Fitting a nanobody to a bacterial PDZ domain-containing protein

The site poses a problem of mixed chemistry. A short helix exposes greasy side chains next to an arginine, then runs into a loop rich in aspartates and backbone polar groups. A binder must cover the nonpolar surface without stranding the polar groups beside it.

The target is a PDZ domain-containing protein from a Chloroflexota bacterium: MVGVEGMGYAISINFANSIIEQLITKGYVVRPWLGVALHSVNQWLALRYDLATDKGAFITNVASDSPADEAGLAPGDVIVGINDTEISTAEDLIQAIHSSQIDQVVKITFWRSDNKNITYATLAESPPP

The starting binder is a nanobody: QVQLAESGGGLVQAGGSLRLSCAASGRGFSDLVMGWFRQAPGKERDFVAGISSSGRQIYYADSVKGRFTITRDNYKNTLYLQMDSLKPEDTAVYYCKGLLRDRRTGREYDVWGQGTLVTVSS

A model of the two together, with the target as the first chain:
């Protein structure tokens, strides 16, 4: 469900104007996008999939040709960091991506099996709804 | 085709102990990730403790750490929950859960027991 985030706190005037322009020209809002389907990690999920951590954003699916796909992220990976931000839930990651910019290169820290890894992804435009 | 049956629930005074058992029958038993969940009156079903199929990975909810111990007996095909230092807030229906995840296909095979009531009086 792209675009359903907790953005109810504050939106800058420049951000709001960008949203309005996109609606006029494209008929929908474009957001920074990584291309992952996610589930928040908890203790049962960690047991279920033999995860190295009981916190993070567990990748359930990677969209073909997405920034995540190009970065080598895969189902079963657990994202625990983006740039300087720790990620404890799927919501944390969604918020961080939506606070970034299209074409921004982000550092992704993630677990794969028992190994903590780093990759870089260039965020793209969200696909049309 | 695993079936789960809990036993060992009952009424106990605060500070007391109970041991819950979950007997598993059917095929695929030794491959299950297993756990205990509980549902207090008016609340959602919450994770209590879980144990991997190998028995090497064990988790406890913070509310029960140090008081509850999960174990499994591969000979008897039985999951246990030893509950010590019981508190009134431990009152709930306790459910045994088994899960088999096929790592190749991603398919999951869930099974729940019928539940056993634990009442802790003050």
């Amino acid at each position: 469900m792209v675009g359903v985030e907790g953005m109810g706190y504050a939106i800058s005037i420049n951000f709001a104007n960008s949203i309005i322009e996109q609606l006029i020209t494209k008929g929908y809002v474009v957001r920074p996008w990584l291309g992952v389907a996610l589930h928040s990690v908890n203790q049962w999920l960690a047991l279920r999939y033999d995860l190295a951590t009981d916190k993070g954003a567990f990748i359930t699916n990677v969209a073909s040709d997405s920034p995540a796909d190009e970065a080598g992220l895969a189902p079963g990976d657990v994202i625990v960091g983006i740039n300087d931000t720790e990620i404890s839930t799927a919501e944390d990651l969604i918020q961080a991506i939506h606070s970034s910019q299209i074409d921004q290169v982000v550092k992704i820290t993630f677990w794969r099996s028992d190994n903590k890894n780093i990759t870089y992804a260039t965020l793209a435009e969200s696909p049309p709804p | 085709q695993v079936q789960l049956a809990e036993s060992g629930g009952g009424l106990v005074q605060a500070g007391g102990s109970l041991r819950l058992s979950c007997a598993a029958s059917g095929r695929g038993f030794s491959d299950l990730v297993m756990g205990w969940f509980r549902q207090a009156p008016g609340k959602e079903r919450d994770f209590v403790a879980g144990i991997s199929s190998s028995g090497r990975q064990i988790y406890y909810a913070d509310s029960v750490k140090g008081r509850f111990t999960i174990t499994r007996d591969n000979y008897k095909n039985t999951l246990y929950l030893q509950m010590d230092s019981l508190k009134p807030e431990d009152t709930a229906v306790y459910y045994c859960k088994g899960l088999l995840r096929d790592r190749r296909t991603g398919r999951e095979y869930d099974v729940w027991g019928q539940g056993t009531l634990v009442t802790v009086s003050s």

All structures and binding effects here come from prediction, not from experiment. Numbering runs sequentially along each chain and follows no antibody scheme. Each variant is made from the reference, the best design so far, and compared with it.

The first swap is Q57Y, in CDR2, where the glutamine lies against target L47 and hydrogen-bonds to the L51 backbone. Following Q57Y, the binder is predicted to bind more strongly, and this becomes the reference. The tyrosine spreads over target D50, L51 and A52 and hydrogen-bonds to D114, while binder Y59 gains bonds to the L51 and T53 backbone. A ring probably covers this loop better.

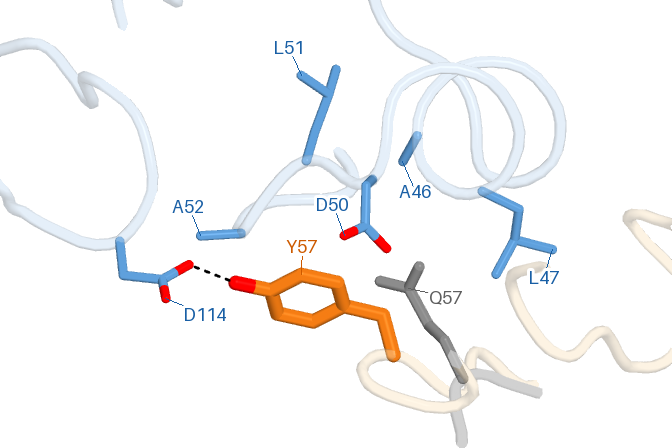
Q57Y beside target L47, D50, L51, A52 and D114, with the old side chain gray, the new one orange and target residues blue. In every panel, a dashed line is a polar contact in that particular model; the text counts only contacts that most of the models share.

V33Y enlarges a CDR1 valine that touches target W44 and L47. The modelled hold is much looser than the reference's. No reliable pose emerges; perhaps the ring finds no room among its present neighbours.

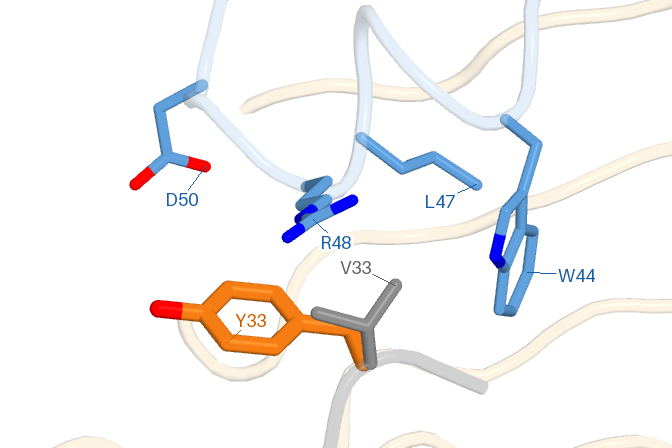
V33Y with target W44, L47, R48 and D50.

Y59H replaces a CDR2 tyrosine that spans target Q43, A46, L47, T53 and D54 and bonds to the loop backbone. Predicted binding is judged worse, and the placement is uncertain. A smaller, more polar ring may suit the surface around L47 poorly.

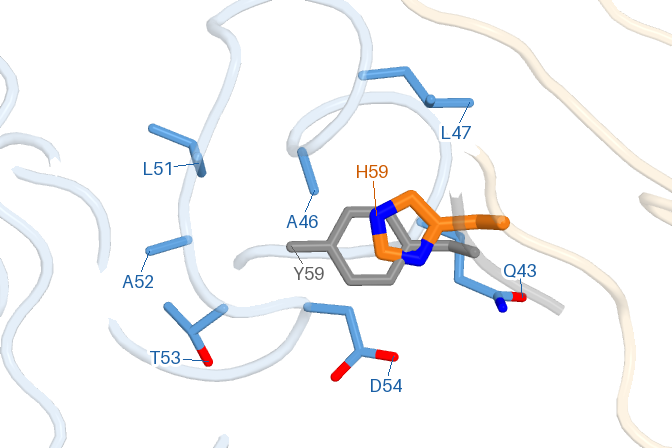
Y59H with target Q43, A46, L47, T53 and D54.

The next variant combines V33Y with Y59I, replacing both the valine on target W44 and L47 and the tyrosine reaching from helix to loop. It is computed to enhance affinity strongly enough to become the reference. The pose shifts: Y33 meets target L47 and R48, and I59 meets Q43, W44 and L47. Binder S52, S53 and S54 engage target D50, while framework F37 and F47 lose helix contacts. Since V33Y alone fared badly, its effect depends on position 59, where a compact side chain may permit the new seating.

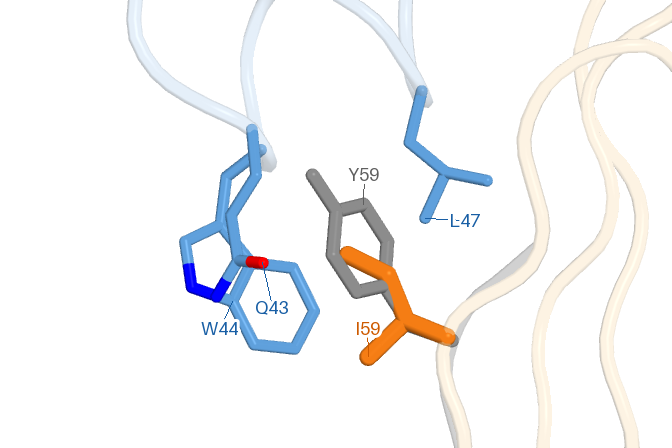
Y59I with target Q43, W44 and L47, the old binder laid onto the new pose.

L32I and Y33I together alter a CDR1 leucine that grazes target R48 and the tyrosine lying on L47 and R48. Predicted affinity is far lower. With no trustworthy pose, the contacts cannot apportion the loss between the swaps.

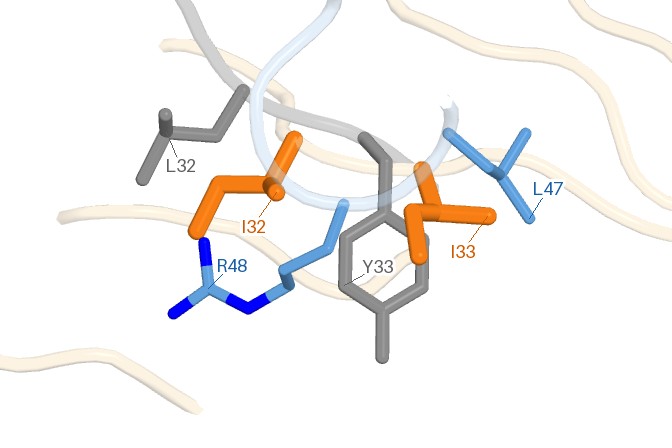
L32I and Y33I with target L47 and R48.

S54Y replaces a CDR2 serine that hydrogen-bonds to target D50 through both backbone and side chain. In silico, affinity declines. The backbone bond survives, but the ring merely leans on D50, and binder R56 loses its bond to that residue's backbone. A small hydroxyl donor seems the better partner for the carboxylate.

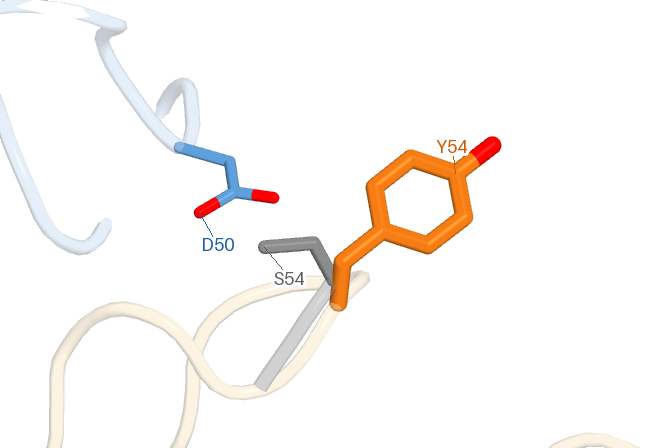
S54Y with target D50.

I51Y changes a CDR2 isoleucine that only brushes target L47. Following this swap, the binder is expected to bind far more weakly, and it finds no settled position. This residue usually faces the nanobody core, so a tyrosine may distort the loop.

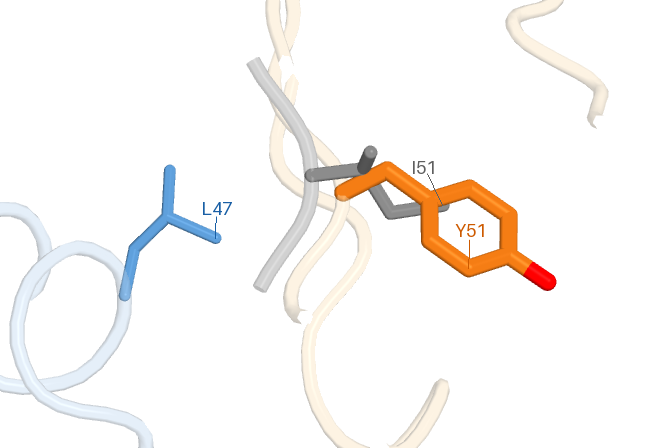
I51Y with target L47.

Y57E and I58R put charges into CDR2. The tyrosine covers target A46, L47, D50 and L51 and bonds to the L51 backbone; the isoleucine hardly reaches L47. The predicted grip is much looser, with no dependable pose. A glutamate near D50 could be repelled, though either swap may contribute.

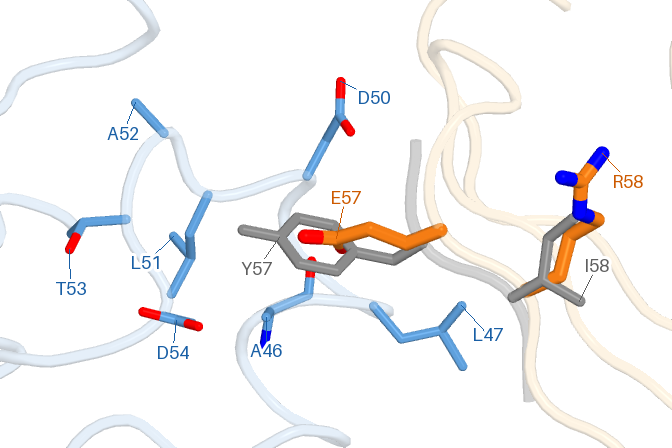
Y57E and I58R near target A46, L47, D50 and L51, the variant laid onto the earlier pose.

In CDR3, L99F replaces a leucine touching target R48, and R103L an arginine with no stable partner. Modelled binding is judged better, and both swaps enter the reference. L103 settles on target Y49, F58 and P75, while F99 makes no lasting contact. Binder R101 takes over from E108 against R48 and Y49, at the cost of a salt bridge, and R56 gains a bond to the target L51 backbone. Covering another nonpolar patch is a plausible cause, but neither swap is tested alone.

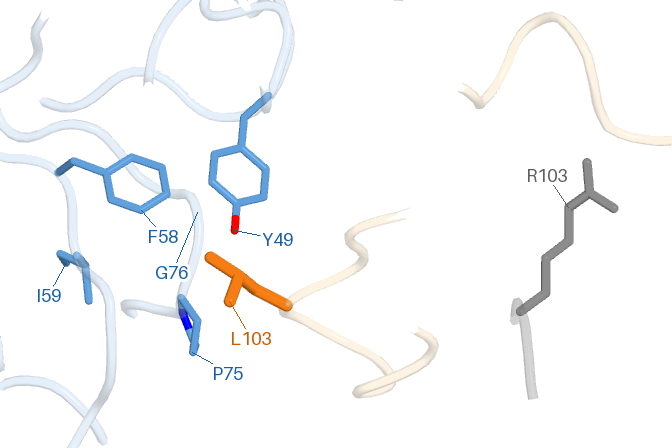
R103L with target Y49, F58 and P75, the old binder laid onto the new pose.

Y57L removes the ring that lies across target A46, L47, D50 and L51. It is computed to lower affinity sharply. Leucine keeps only A46 and L47, and both it and binder R56 lack the earlier bonds to the L51 backbone. Greasiness evidently cannot make up for lost reach.

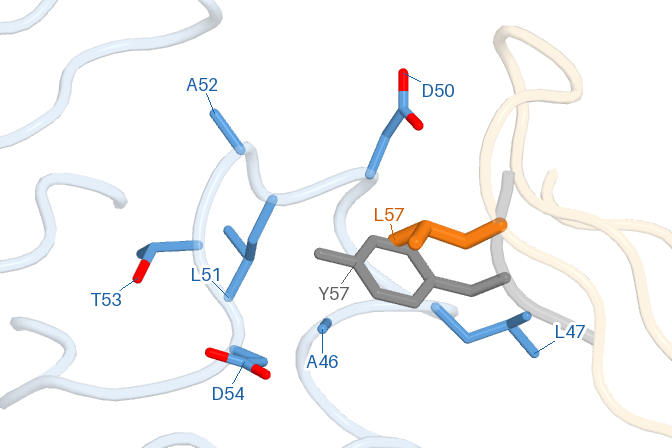
Y57L with target A46, L47, D50 and L51.

Y57W and I59W enlarge that same tyrosine and the isoleucine on target Q43, W44 and L47. Predicted affinity is much lower. W57 retains most contacts, including the backbone bond, but W59 touches only Q43. Binder F47 leaves W44 and R56 loses contacts with the loop, though F99 reaches R48. The combined bulk may prise the binder off the helix.

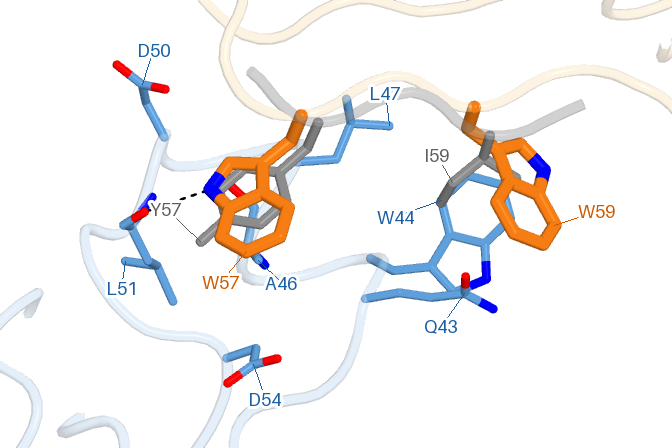
Y57W and I59W with target Q43, W44, L47, D50 and D54.

S52I and S53N replace serines that both hydrogen-bond to target D50, with S52 also touching L47. In silico, affinity falls steeply and the pose becomes uncertain. Isoleucine cannot donate a side-chain bond and asparagine has a different reach, so the setting around D50 is probably disrupted.

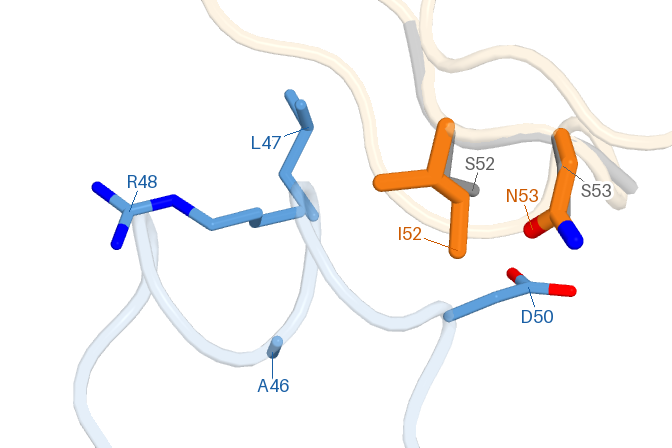
S52I and S53N near target L47 and D50, the variant laid onto the earlier pose.

G50A adds a methyl to a CDR2 glycine that skims target L47, while L103V shortens the leucine on Y49, F58 and P75. Following these swaps, the binder is predicted to bind more strongly, making this the reference. A50 contacts target W44 and L47, and V103 keeps the leucine's partners, although binder R101 now sits near the like charge of R48. The methyl may fill a gap, but the credit cannot be divided.

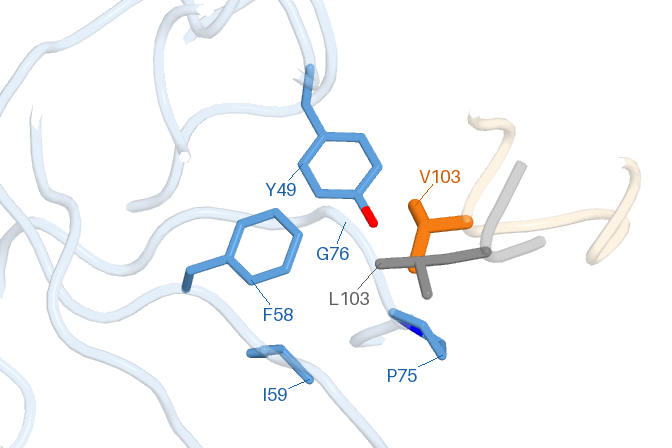
L103V with target Y49, F58 and P75.

Y33I, now alone, removes the ring from target L47 and R48. The modelled hold is looser than the reference's. Isoleucine touches only R48, and binder A50 loses W44, suggesting that the ring helps seat the binder across the helix.

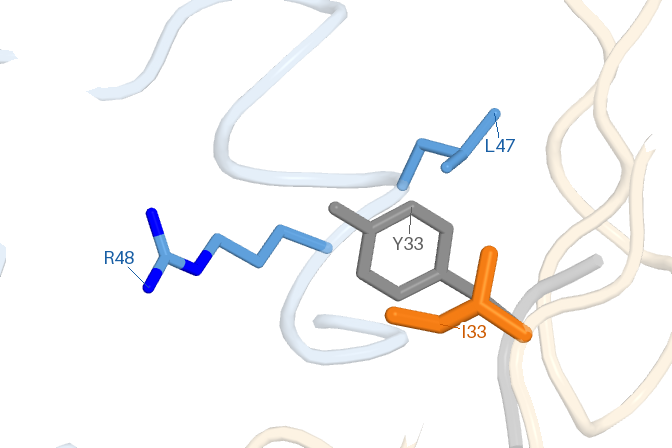
Y33I with target L47 and R48.

Y57F removes the hydroxyl from a tyrosine that covers target A46, L47, D50 and L51 and bonds to the L51 and T53 backbone. Predicted binding is judged about equivalent, so the reference stands. Phenylalanine keeps A46, L47 and L51 but gives up D50 and the hydrogen bonds. The ring apparently matters more than its hydroxyl.

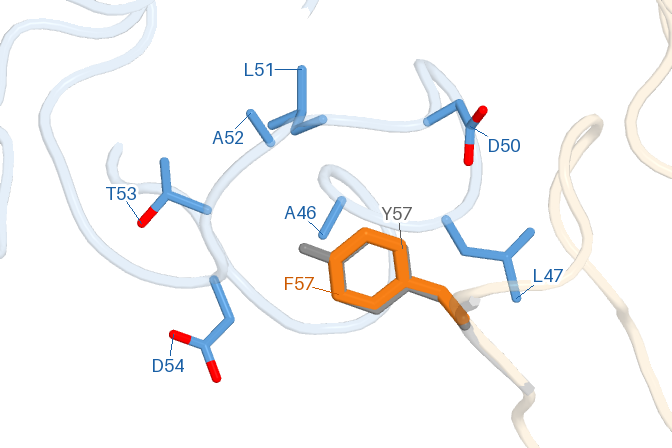
Y57F with target A46, L47, D50, L51 and T53.

The best design overall is the G50A and L103V variant, which differs from the start by V33Y, G50A, Q57Y, Y59I, L99F and R103V. Its interface is confidently modelled, and its predicted binding is far better than the start's.

Its sequence is: QVQLAESGGGLVQAGGSLRLSCAASGRGFSDLYMGWFRQAPGKERDFVAAISSSGRYIIYADSVKGRFTITRDNYKNTLYLQMDSLKPEDTAVYYCKGFLRDVRTGREYDVWGQGTLVTVSS

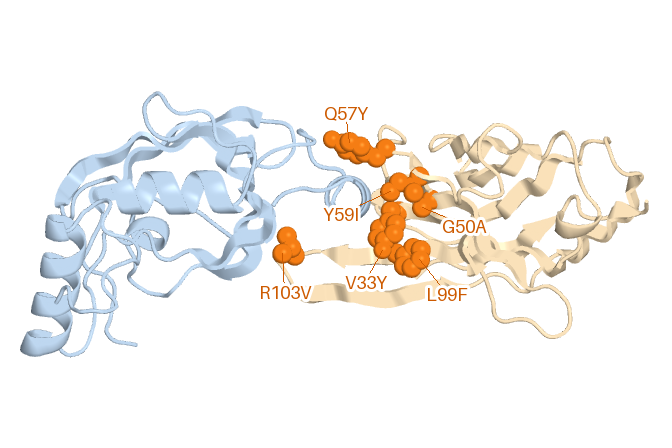
The final complex, with the target pale blue, the binder pale orange and side chains that differ from the start as orange spheres.

The predictions favor close nonpolar cover for target W44 and L47: alanine at binder position 50 and isoleucine at 59, paired with tyrosine at 33, which also reaches R48. Position 57 wants a tyrosine or phenylalanine ring where the helix meets the loop. Target D50 is best served by small hydrogen-bond donors, the serines at 52 to 54, with binder R56 forming salt bridges to D50 and D114. Valine or leucine at 103 suits the patch of target Y49, F58 and P75, while binder R104 pairs with D77.

They disfavor bulk at binder positions 51 and 54, and an aliphatic side chain in place of the ring at 33 or 57. Paired tryptophans at 57 and 59, paired charges at 57 and 58, and replacing both S52 and S53 also fare badly. Positions 33 and 59 are best chosen together, since the same tyrosine at 33 appears in both a losing and a winning design.